The target is a methylated-DNA-[protein]-cysteine S-methyltransferase DNA binding domain-containing protein from Bacteroidota, or possibly one domain of it: MIPRNPTEAQRNFFQEVHEVVRLVPAGRVTTYGAIAHYLGARHGARMVGWAMMAAHTADGYVPAHRVINRNGQLTGRLHFATPTAMQEALEAEGVRVIEDEVQEFKRLFWDPTAELE

The starting binder is a nanobody (VHH) of 124 residues: EVQLVESGGGVVQPGRSLRLSCAASGFTISDSLMHWVRQAPGKGLEWIGNIDSGGDTLYNPSLKSLVTISRDDSTNTLYLQMNSLRAEDTAIYYCAKDDYPYYSSDFLGPFPYWGKGTLVTVSS

Here is the predicted structure of the unmutated complex.
């Protein structure tokens, strides 16, 4: 029943996802599933994925390159301006990527549930 | 064999409206999660929105007031209505069928089934 405007509820969730992503530190990565879990699991990792596909046109900067799937793979890369832009952004922050997969993923993983409370 | 065929693209003047169609075969569109996506020259893919099996729509907030997604179950056809077109709306527009729910496990990347796209050029 709340919100009465479904458009407003949709907007709020995308904004919540983008706000969490803005907090991921340079040189760290997080996952669609971890964001979904942190935001209360009302929506699954797929809806977080849709919010990330909208991140490139969001108001304000969203470091979308820091969000990867649970296997460390750059599944969002096609939404960047070039096929290698996501990898290049990660490498500029010291994150190694081989064959579209983040190296040392367990060490670099940033879990918003653990980090933000 | 899932097939998606977009149509309705073309050259259109700024400020006009255009409706794109996506004819689906090999599956029932009303049982699926369907998306519209576009790609402007030199840019990455931009998600426009989707429509689920219940008919509920979800839109990219930056485009919400400009587009409407609908479908006609009797013809198995997905539609994208675009209003007040601008030069920046010039792009190849694709419809896509999503895989079934992968609710809590992961986002596996882009949609597995795409059409060839239809070009919309907004120019005077």
């Amino acid at each position: 029943m709340i919100p009465r405007n479904p458009t407003e509820a949709q907007r709020n969730f995308f904004q919540e996802v983008h706000e969490v992503v803005r907090l991921v530190p340079a040189g760290r990565v997080t996952t669609y599933g971890a964001i979904a879990h942190y935001l209360g699991a009302r929506h699954g990792a797929r809806m977080v994925g849709w919010a990330m596909m909208a991140a490139h046109t969001a108001d304000g900067y969203v470091p979308a390159h820091r969000v990867i799937n649970r296997n460390g793979q750059l599944t969002g890369r096609l939404h960047f301006a070039t096929p290698t832009a996501m990898q290049e952004a990660l490498e500029a922050e010291g994150v190694r990527v081989i064959e579209d997969e983040v190296q040392e993923f367990k060490r670099l993983f940033w879990d918003p549930t653990a980090e933000l409370e | 064999e899932v097939q998606l065929v977009e149509s309705g693209g073309g050259v259109v003047q700024p400020g006009r409206s255009l409706r794109l169609s996506c004819a689906a075969s090999g599956f029932t569109i009303s049982d699926s999660l369907m998306h519209w996506v576009r790609q402007a020259p030199g840019k990455g893919l931009e998600w426009i929105g989707n429509i689920d099996s219940g008919g509920d729509t979800l839109y990219n907030p930056s485009l919400k007031s400009l587009v409407t997604i609908s479908r006609d179950d009797s013809t198995n056809t997905l539609y994208l209505q675009m209003n007040s077109l601008r030069a920046e709306d010039t792009a190849i527009y694709y419809c896509a069928k999503d895989d079934y729910p992968y609710y809590s496990s992961d986002f596996l990347g882009p949609f597995p089934y795409w059409g060839k796209g239809t070009l919309v050029t907004v120019s005077s």

The site is mostly helical. It offers a hydrophobic surface around target F14, W50 and M53, the positive charges of R46 and R70, and a stretch that includes T75, L78 and H79. Numbering runs sequentially along each chain and follows no antibody scheme.

The starting nanobody meets target W50 with L33 and H35 from CDR1, L58 from CDR2 and W47 from the framework. Framework L45 pairs its backbone with that of target L78. In CDR3, D98 and D106 form salt bridges with target R46 and R70 respectively, while F107, P110 and F111 supply nonpolar packing.

All structures and binding outcomes here are computational estimates, and none has been measured. Each trial alters the parent sequence, meaning the best design up to that point, and is judged against it.

Trial 1 makes the CDR3 changes Y102->W/D106->W, and predicted affinity is lower. In the parent, Y102 only grazes target R46, whereas D106 lies against target N69 and R70, holding the arginine by a salt bridge and a hydrogen bond to its backbone. The variant has no reliably modelled binding position. Tryptophan cannot replace the charge pairing, a plausible cause of the decline, although the two changes are not separated.

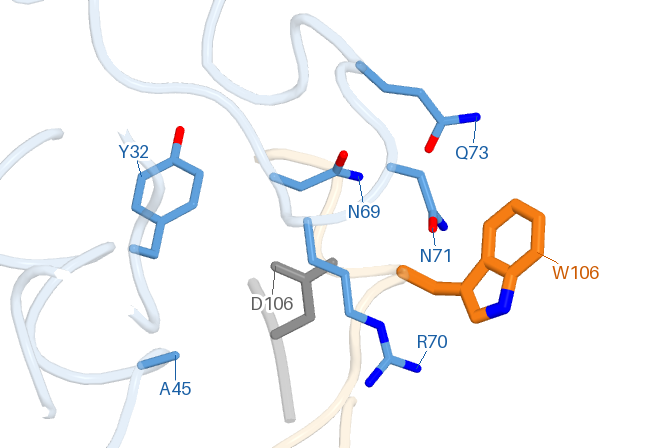
The binder's D106->W change, laid onto the parent's pose, with the old side chain gray, the new one orange and target residues including Y32, N69 and R70 blue. Here and below, any dashes link polar atoms that lie close in one sampled model; a bond that most other predictions lack is treated as absent in the text.

With F107->L, in trial 2, the nanobody is less likely to bind, by the model. The CDR3 phenylalanine rests against target Y32, R46 and G49, and its backbone hydrogen bonds to target T75. Leucine keeps the hydrophobic character, yet the complex becomes uncertain. A helical glycine such as G49 leaves room for a flat ring, which a branched side chain may fill less well.

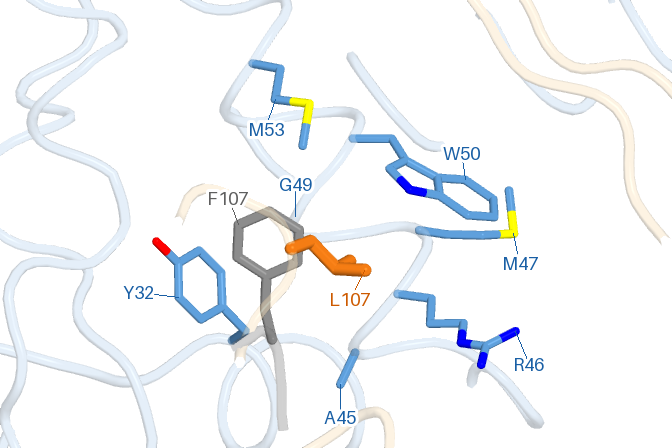
F107->L beside target Y32, R46, G49 and M53.

Trial 3 combines Y102->Q/G109->A and is predicted to be severely damaging. Both CDR3 residues start with marginal contacts, Y102 to target R46 and G109 to target T75, and the variant cannot be placed with confidence. Such light contacts do not explain so large a loss. An effect on loop shape is possible, from either change.

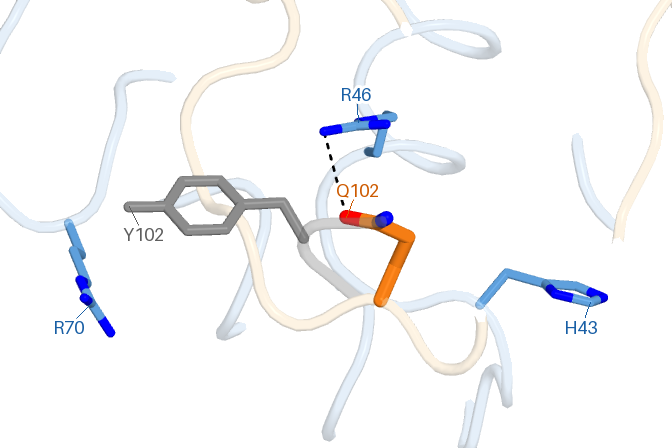
Y102->Q near target H43, R46 and R70.

In trial 4, H35->V gives much lower predicted affinity. This CDR1 histidine sits against the indole of target W50, and without it no dependable arrangement emerges. Valine is shorter and has neither a ring nor a polar group, so it may fail to reach the tryptophan or to support the binder residues around it.

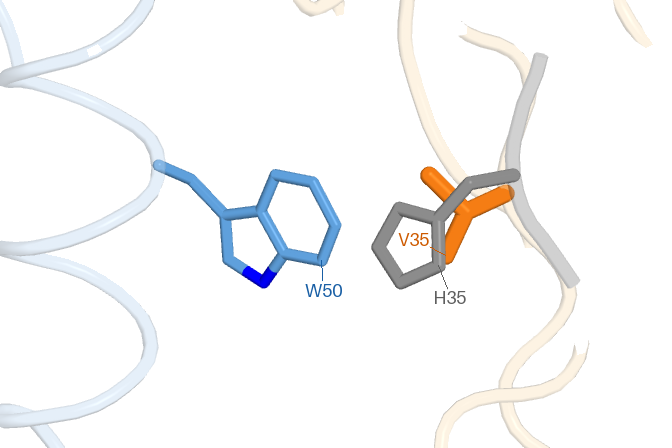
H35->V next to target W50.

The pair L33->E/Y102->D, in trial 5, is predicted to be damaging. L33 gives CDR1 a nonpolar contact with target W50, and Y102 brushes target R46. An aspartate near an arginine might seem attractive, but the prediction is too uncertain to show any new salt bridge. Putting a charged glutamate beside the tryptophan may be costly, though the aspartate could also contribute.

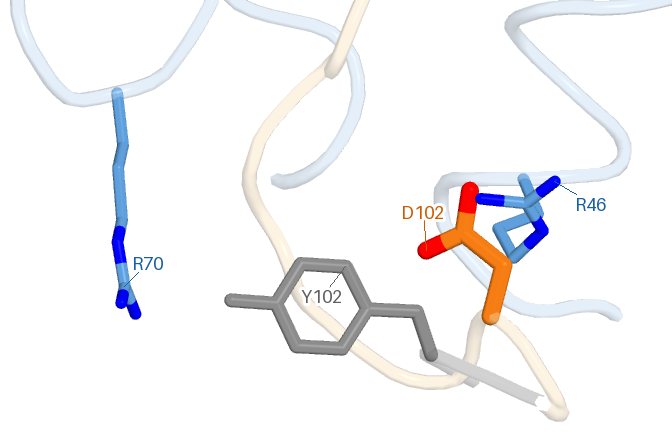
Y102->D, overlaid on the parent's pose, with target R46 and R70.

Trial 6 introduces Y59->L/G109->M, which is predicted to be tolerated, with affinity about unchanged. Position 59 in CDR2 has no lasting contact with the target as either residue. In CDR3, methionine extends to target M53, T75 and H79, where glycine only skims T75. The extra packing brings no net gain in this pairing, so the starting design remains the parent sequence.

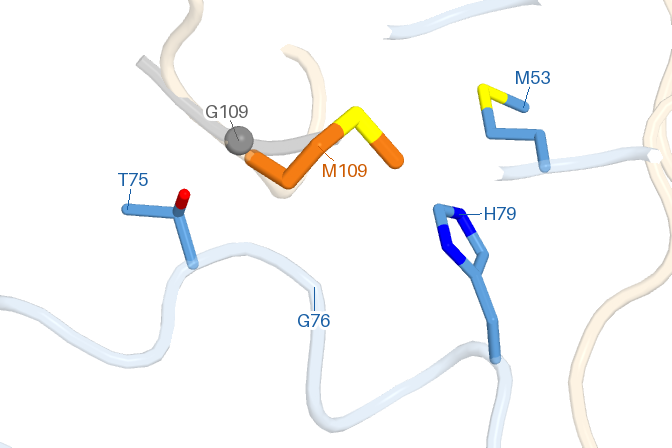
G109->M among target M53, T75, G76 and H79.

Trial 7, N50->S/Y103->F, leaves the design far less likely to bind, by the model. Binder N50 in CDR2 lies at the edge of target W50, and Y103 in CDR3 just reaches target G44. The variant's placement is unresolved. Both changes remove polar atoms that could help organize the loops, but the faint target contacts do not account for the result.

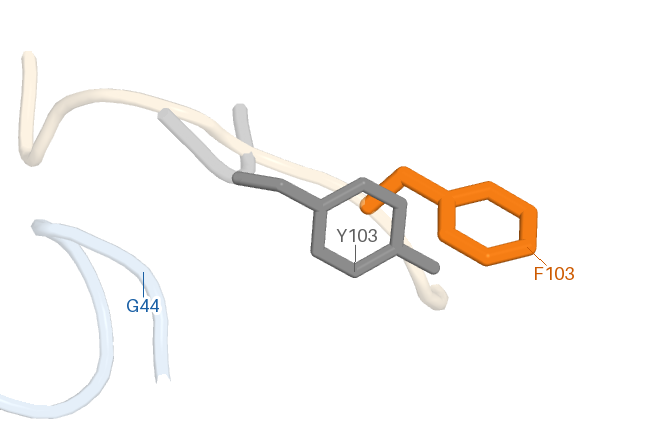
Y103->F, superimposed on the parent's pose, near target G44.

For L33->E/Y103->S, in trial 8, predicted affinity is lower. The changes replace the leucine lying on target W50 and the tyrosine at the fringe of target G44, and no clear complex results. Glutamate at binder position 33 has now appeared in two unfavorable pairs. That fits a preference for a nonpolar partner for W50, although neither pair isolates it.

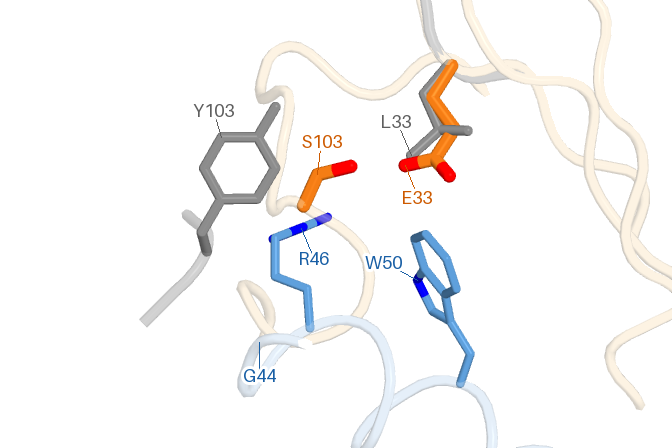
L33->E/Y103->S, laid onto the parent's pose, with target G44, R46 and W50.

Trial 9 makes the single change D106->L, predicted to be damaging. Leucine resembles aspartate in outline but offers neither the charge that pairs with target R70 nor an acceptor for its backbone. The modelled binding position is again unreliable. Because this change stands alone, it suggests that filling the space beside target N69 and R70 is not enough without the polar interactions.

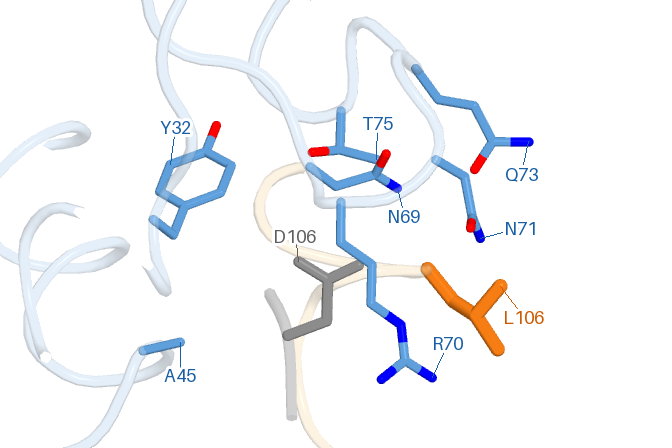
D106->L, placed on the parent's pose, beside target Y32, N69 and R70.

After F107->I, in trial 10, the model finds binding less likely. The ring that lies against target Y32, R46 and G49 is gone, and the isoleucine's contacts cannot be assigned with any certainty. Two aliphatic replacements now behave alike, which points to aromatic shape or size as a need beyond hydrophobicity.

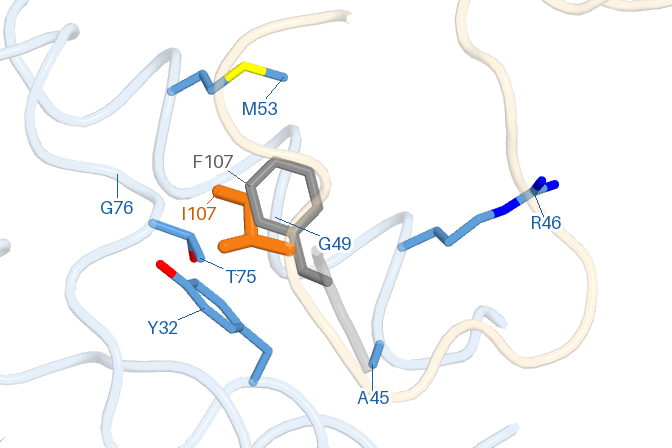
F107->I with target Y32, R46, G49 and T75.

Trial 11 applies D98->Q/D106->Q, and predicted affinity falls sharply. These CDR3 aspartates are the salt-bridge partners of target R46 and R70. Glutamine can still form hydrogen bonds, but it is longer and neutral, and the variant finds no convincing fit. Losing both charge pairs is the likely cause, though the share belonging to D98 is unknown.

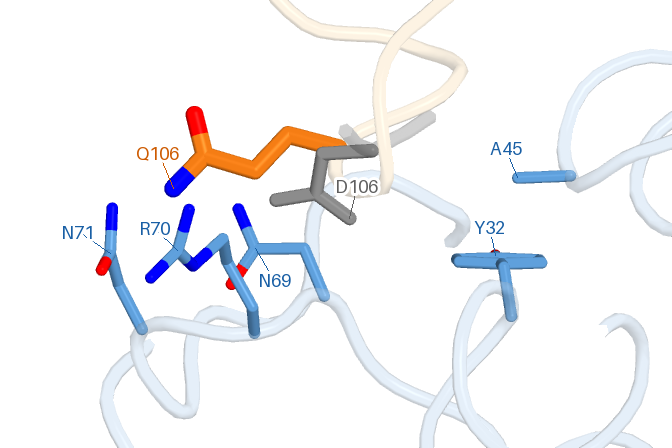
D106->Q near target Y32, N69, R70 and N71.

N50->Y, the change in trial 12, is predicted to be strongly damaging. The CDR2 asparagine has only a glancing contact with target W50, and the tyrosine variant yields no trustworthy complex. Binder L33, H35, W47 and L58 already gather around that tryptophan, so another ring may disturb a fit that depends on the size and polarity of asparagine.

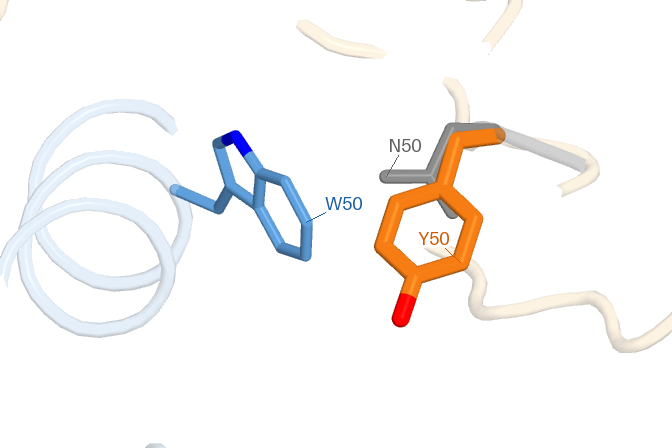
N50->Y in the binder, overlaid on the parent's pose, beside target W50.

In trial 13, Y103->M gives higher predicted affinity. The CDR3 tyrosine only grazes target G44, and methionine makes no persistent contact with the target, so the contacts do not explain the gain. A flexible side chain may simply suit the bound loop better. This variant becomes the parent sequence.

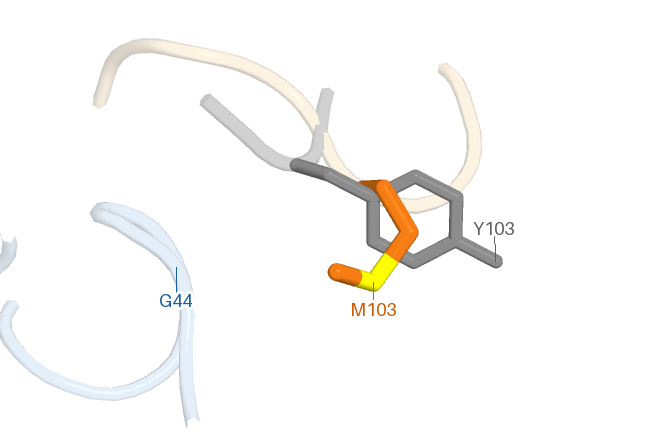
Y103->M near target G44.

With Y59->F, in trial 14, the design is much less likely to bind, by the model. Y59 in CDR2 has no stable contact with the target, yet removing its hydroxyl leaves the whole complex in doubt. The contacts offer no explanation. A strict need for the hydroxyl is also hard to argue, since leucine is tolerated here alongside G109->M in the earlier parent.

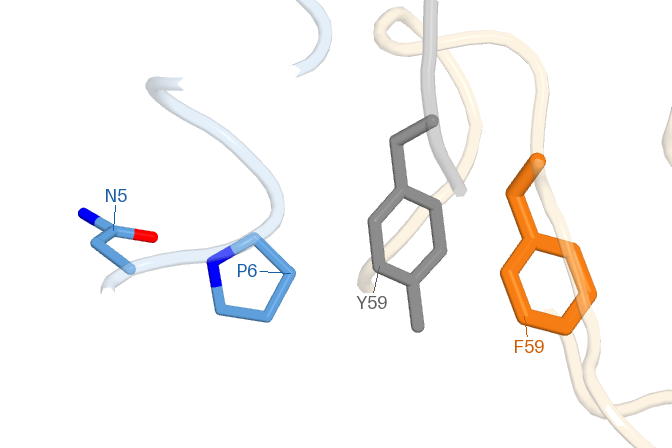
Y59->F with target N5 and P6.

Trial 15 combines D56->I/L108->D, and predicted affinity is much higher. In CDR2, I56 lightly touches target P6, where the aspartate has no regular partner. In CDR3, a leucine that barely reaches target T75 gives way to an aspartate that hydrogen bonds to target N69.

The framework also gains hydrogen bonds, between the backbones of binder W47 and target M53, and from binder S62 to the backbone of target T57. The new bond to N69 is an appealing explanation, but this trial cannot divide the credit. Both changes join M103 in the parent sequence.

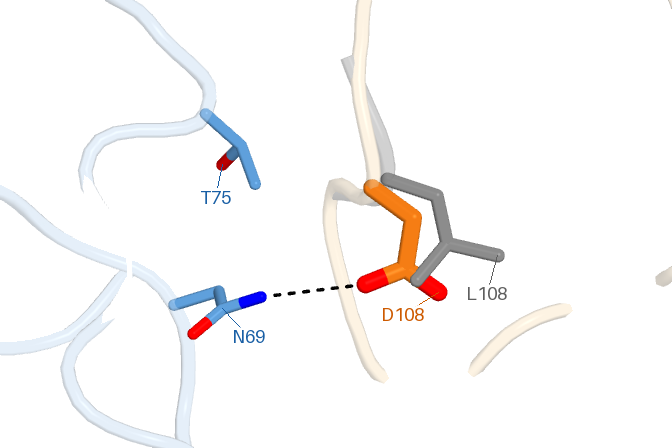
L108->D beside target N69 and T75.

The binder changes T57->Y/D108->L, in trial 16, are predicted to be damaging. Binder T57 in CDR2 skims target T7 and Q10, while the tyrosine lies against target P3 and pairs its backbone with target R4. Returning position 108 to leucine trades the hydrogen bond to target N69 for faint contact with N69 and T75. Framework N60 and P61 also lose their packing against target A54 and R11, respectively. The result fits a useful role for D108, although the tyrosine may itself shift the nanobody unfavorably. Neither change is kept.

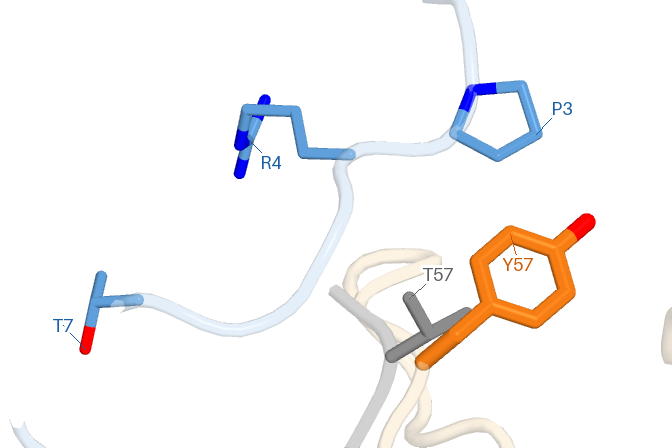
T57->Y in the binder, with target P3, R4 and T7.

Trial 17 makes the change F107->Y, predicted to be advantageous. In the current parent, the phenylalanine contacts target Y32, R46, G49, M53 and H79. Tyrosine keeps the packing with Y32, G49 and H79, retains the backbone hydrogen bond to target T75, and adds a hydrogen bond to H79.

The ring no longer packs against R46 or M53. Binder W47 also loses its backbone bond to target M53, and binder P61 its contact with target R11. Keeping an aromatic ring while adding a polar link appears to outweigh these losses, and Y107 enters the parent sequence.

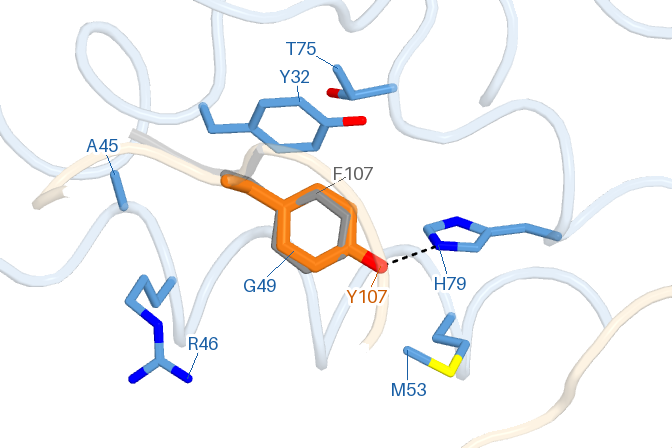
F107->Y among target Y32, G49, T75 and H79.

For Y107->S, in trial 18, predicted affinity is far lower. Serine has a hydroxyl too, but it sustains none of the tyrosine's contacts with target Y32, G49, T75 or H79. Hydrogen bonds from binder D108 to target N69 and from binder E46 to target T57 also disappear. Framework L45, S62 and K64 gain contacts with target H79, T57 and T7, respectively, without making up the difference. The ring probably helps seat this part of CDR3, and the parent keeps its tyrosine.

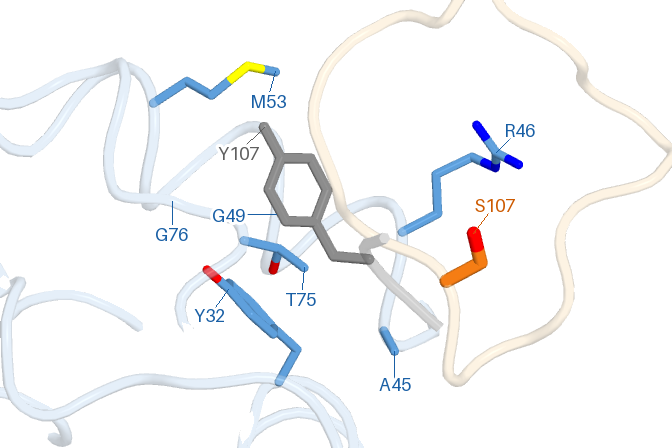
Y107->S with target Y32, R46, G49 and T75.

The best design overall comes from trial 17 and carries D56->I/Y103->M/F107->Y/L108->D. Its interface is confidently modelled, and its predicted affinity is much higher than that of the starting nanobody. Its sequence is: EVQLVESGGGVVQPGRSLRLSCAASGFTISDSLMHWVRQAPGKGLEWIGNIDSGGITLYNPSLKSLVTISRDDSTNTLYLQMNSLRAEDTAIYYCAKDDYPYMSSDYDGPFPYWGKGTLVTVSS

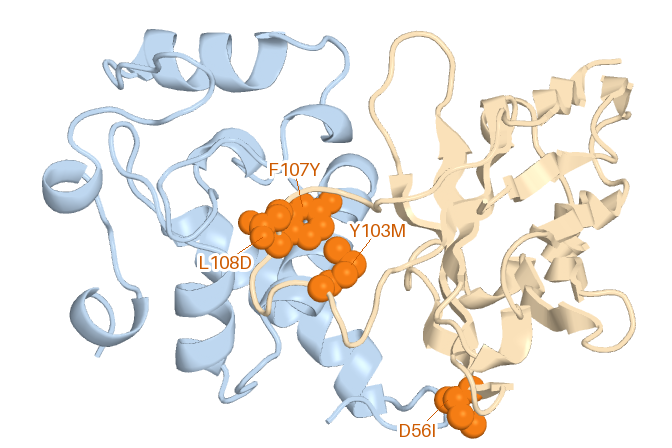
The whole final complex, with the target pale blue, the binder pale orange and the side chains of D56->I/Y103->M/F107->Y/L108->D as orange spheres.

Against this target, the predictions favor a CDR3 with an aromatic residue between two aspartates. Binder D106 pairs with target R70, Y107 lies against target Y32 and G49 while hydrogen bonding to H79, and D108 hydrogen bonds to target N69. Binder D98 adds a salt bridge to target R46. The evidence is clearest at position 107, where tyrosine is preferred to phenylalanine, and at 106. The benefit of D108 is seen only together with I56, and methionine is favored at 103 without an evident contact.

The predictions also favor preserving the binder's cluster around target W50, with histidine at 35, asparagine at 50 and probably a nonpolar residue at 33. Binder L45, W47, L58, P110 and F111 carry further hydrophobic packing on target F14, W50, M53 and L78, though no trial varies them.

The changes to avoid, by the model, are those that remove the ring at 107, neutralize the aspartates facing the target's arginines, or put valine at 35 or tyrosine at 50. Added contacts do not guarantee higher predicted affinity, and a position with no lasting target contact, such as binder Y59, is not necessarily free to change.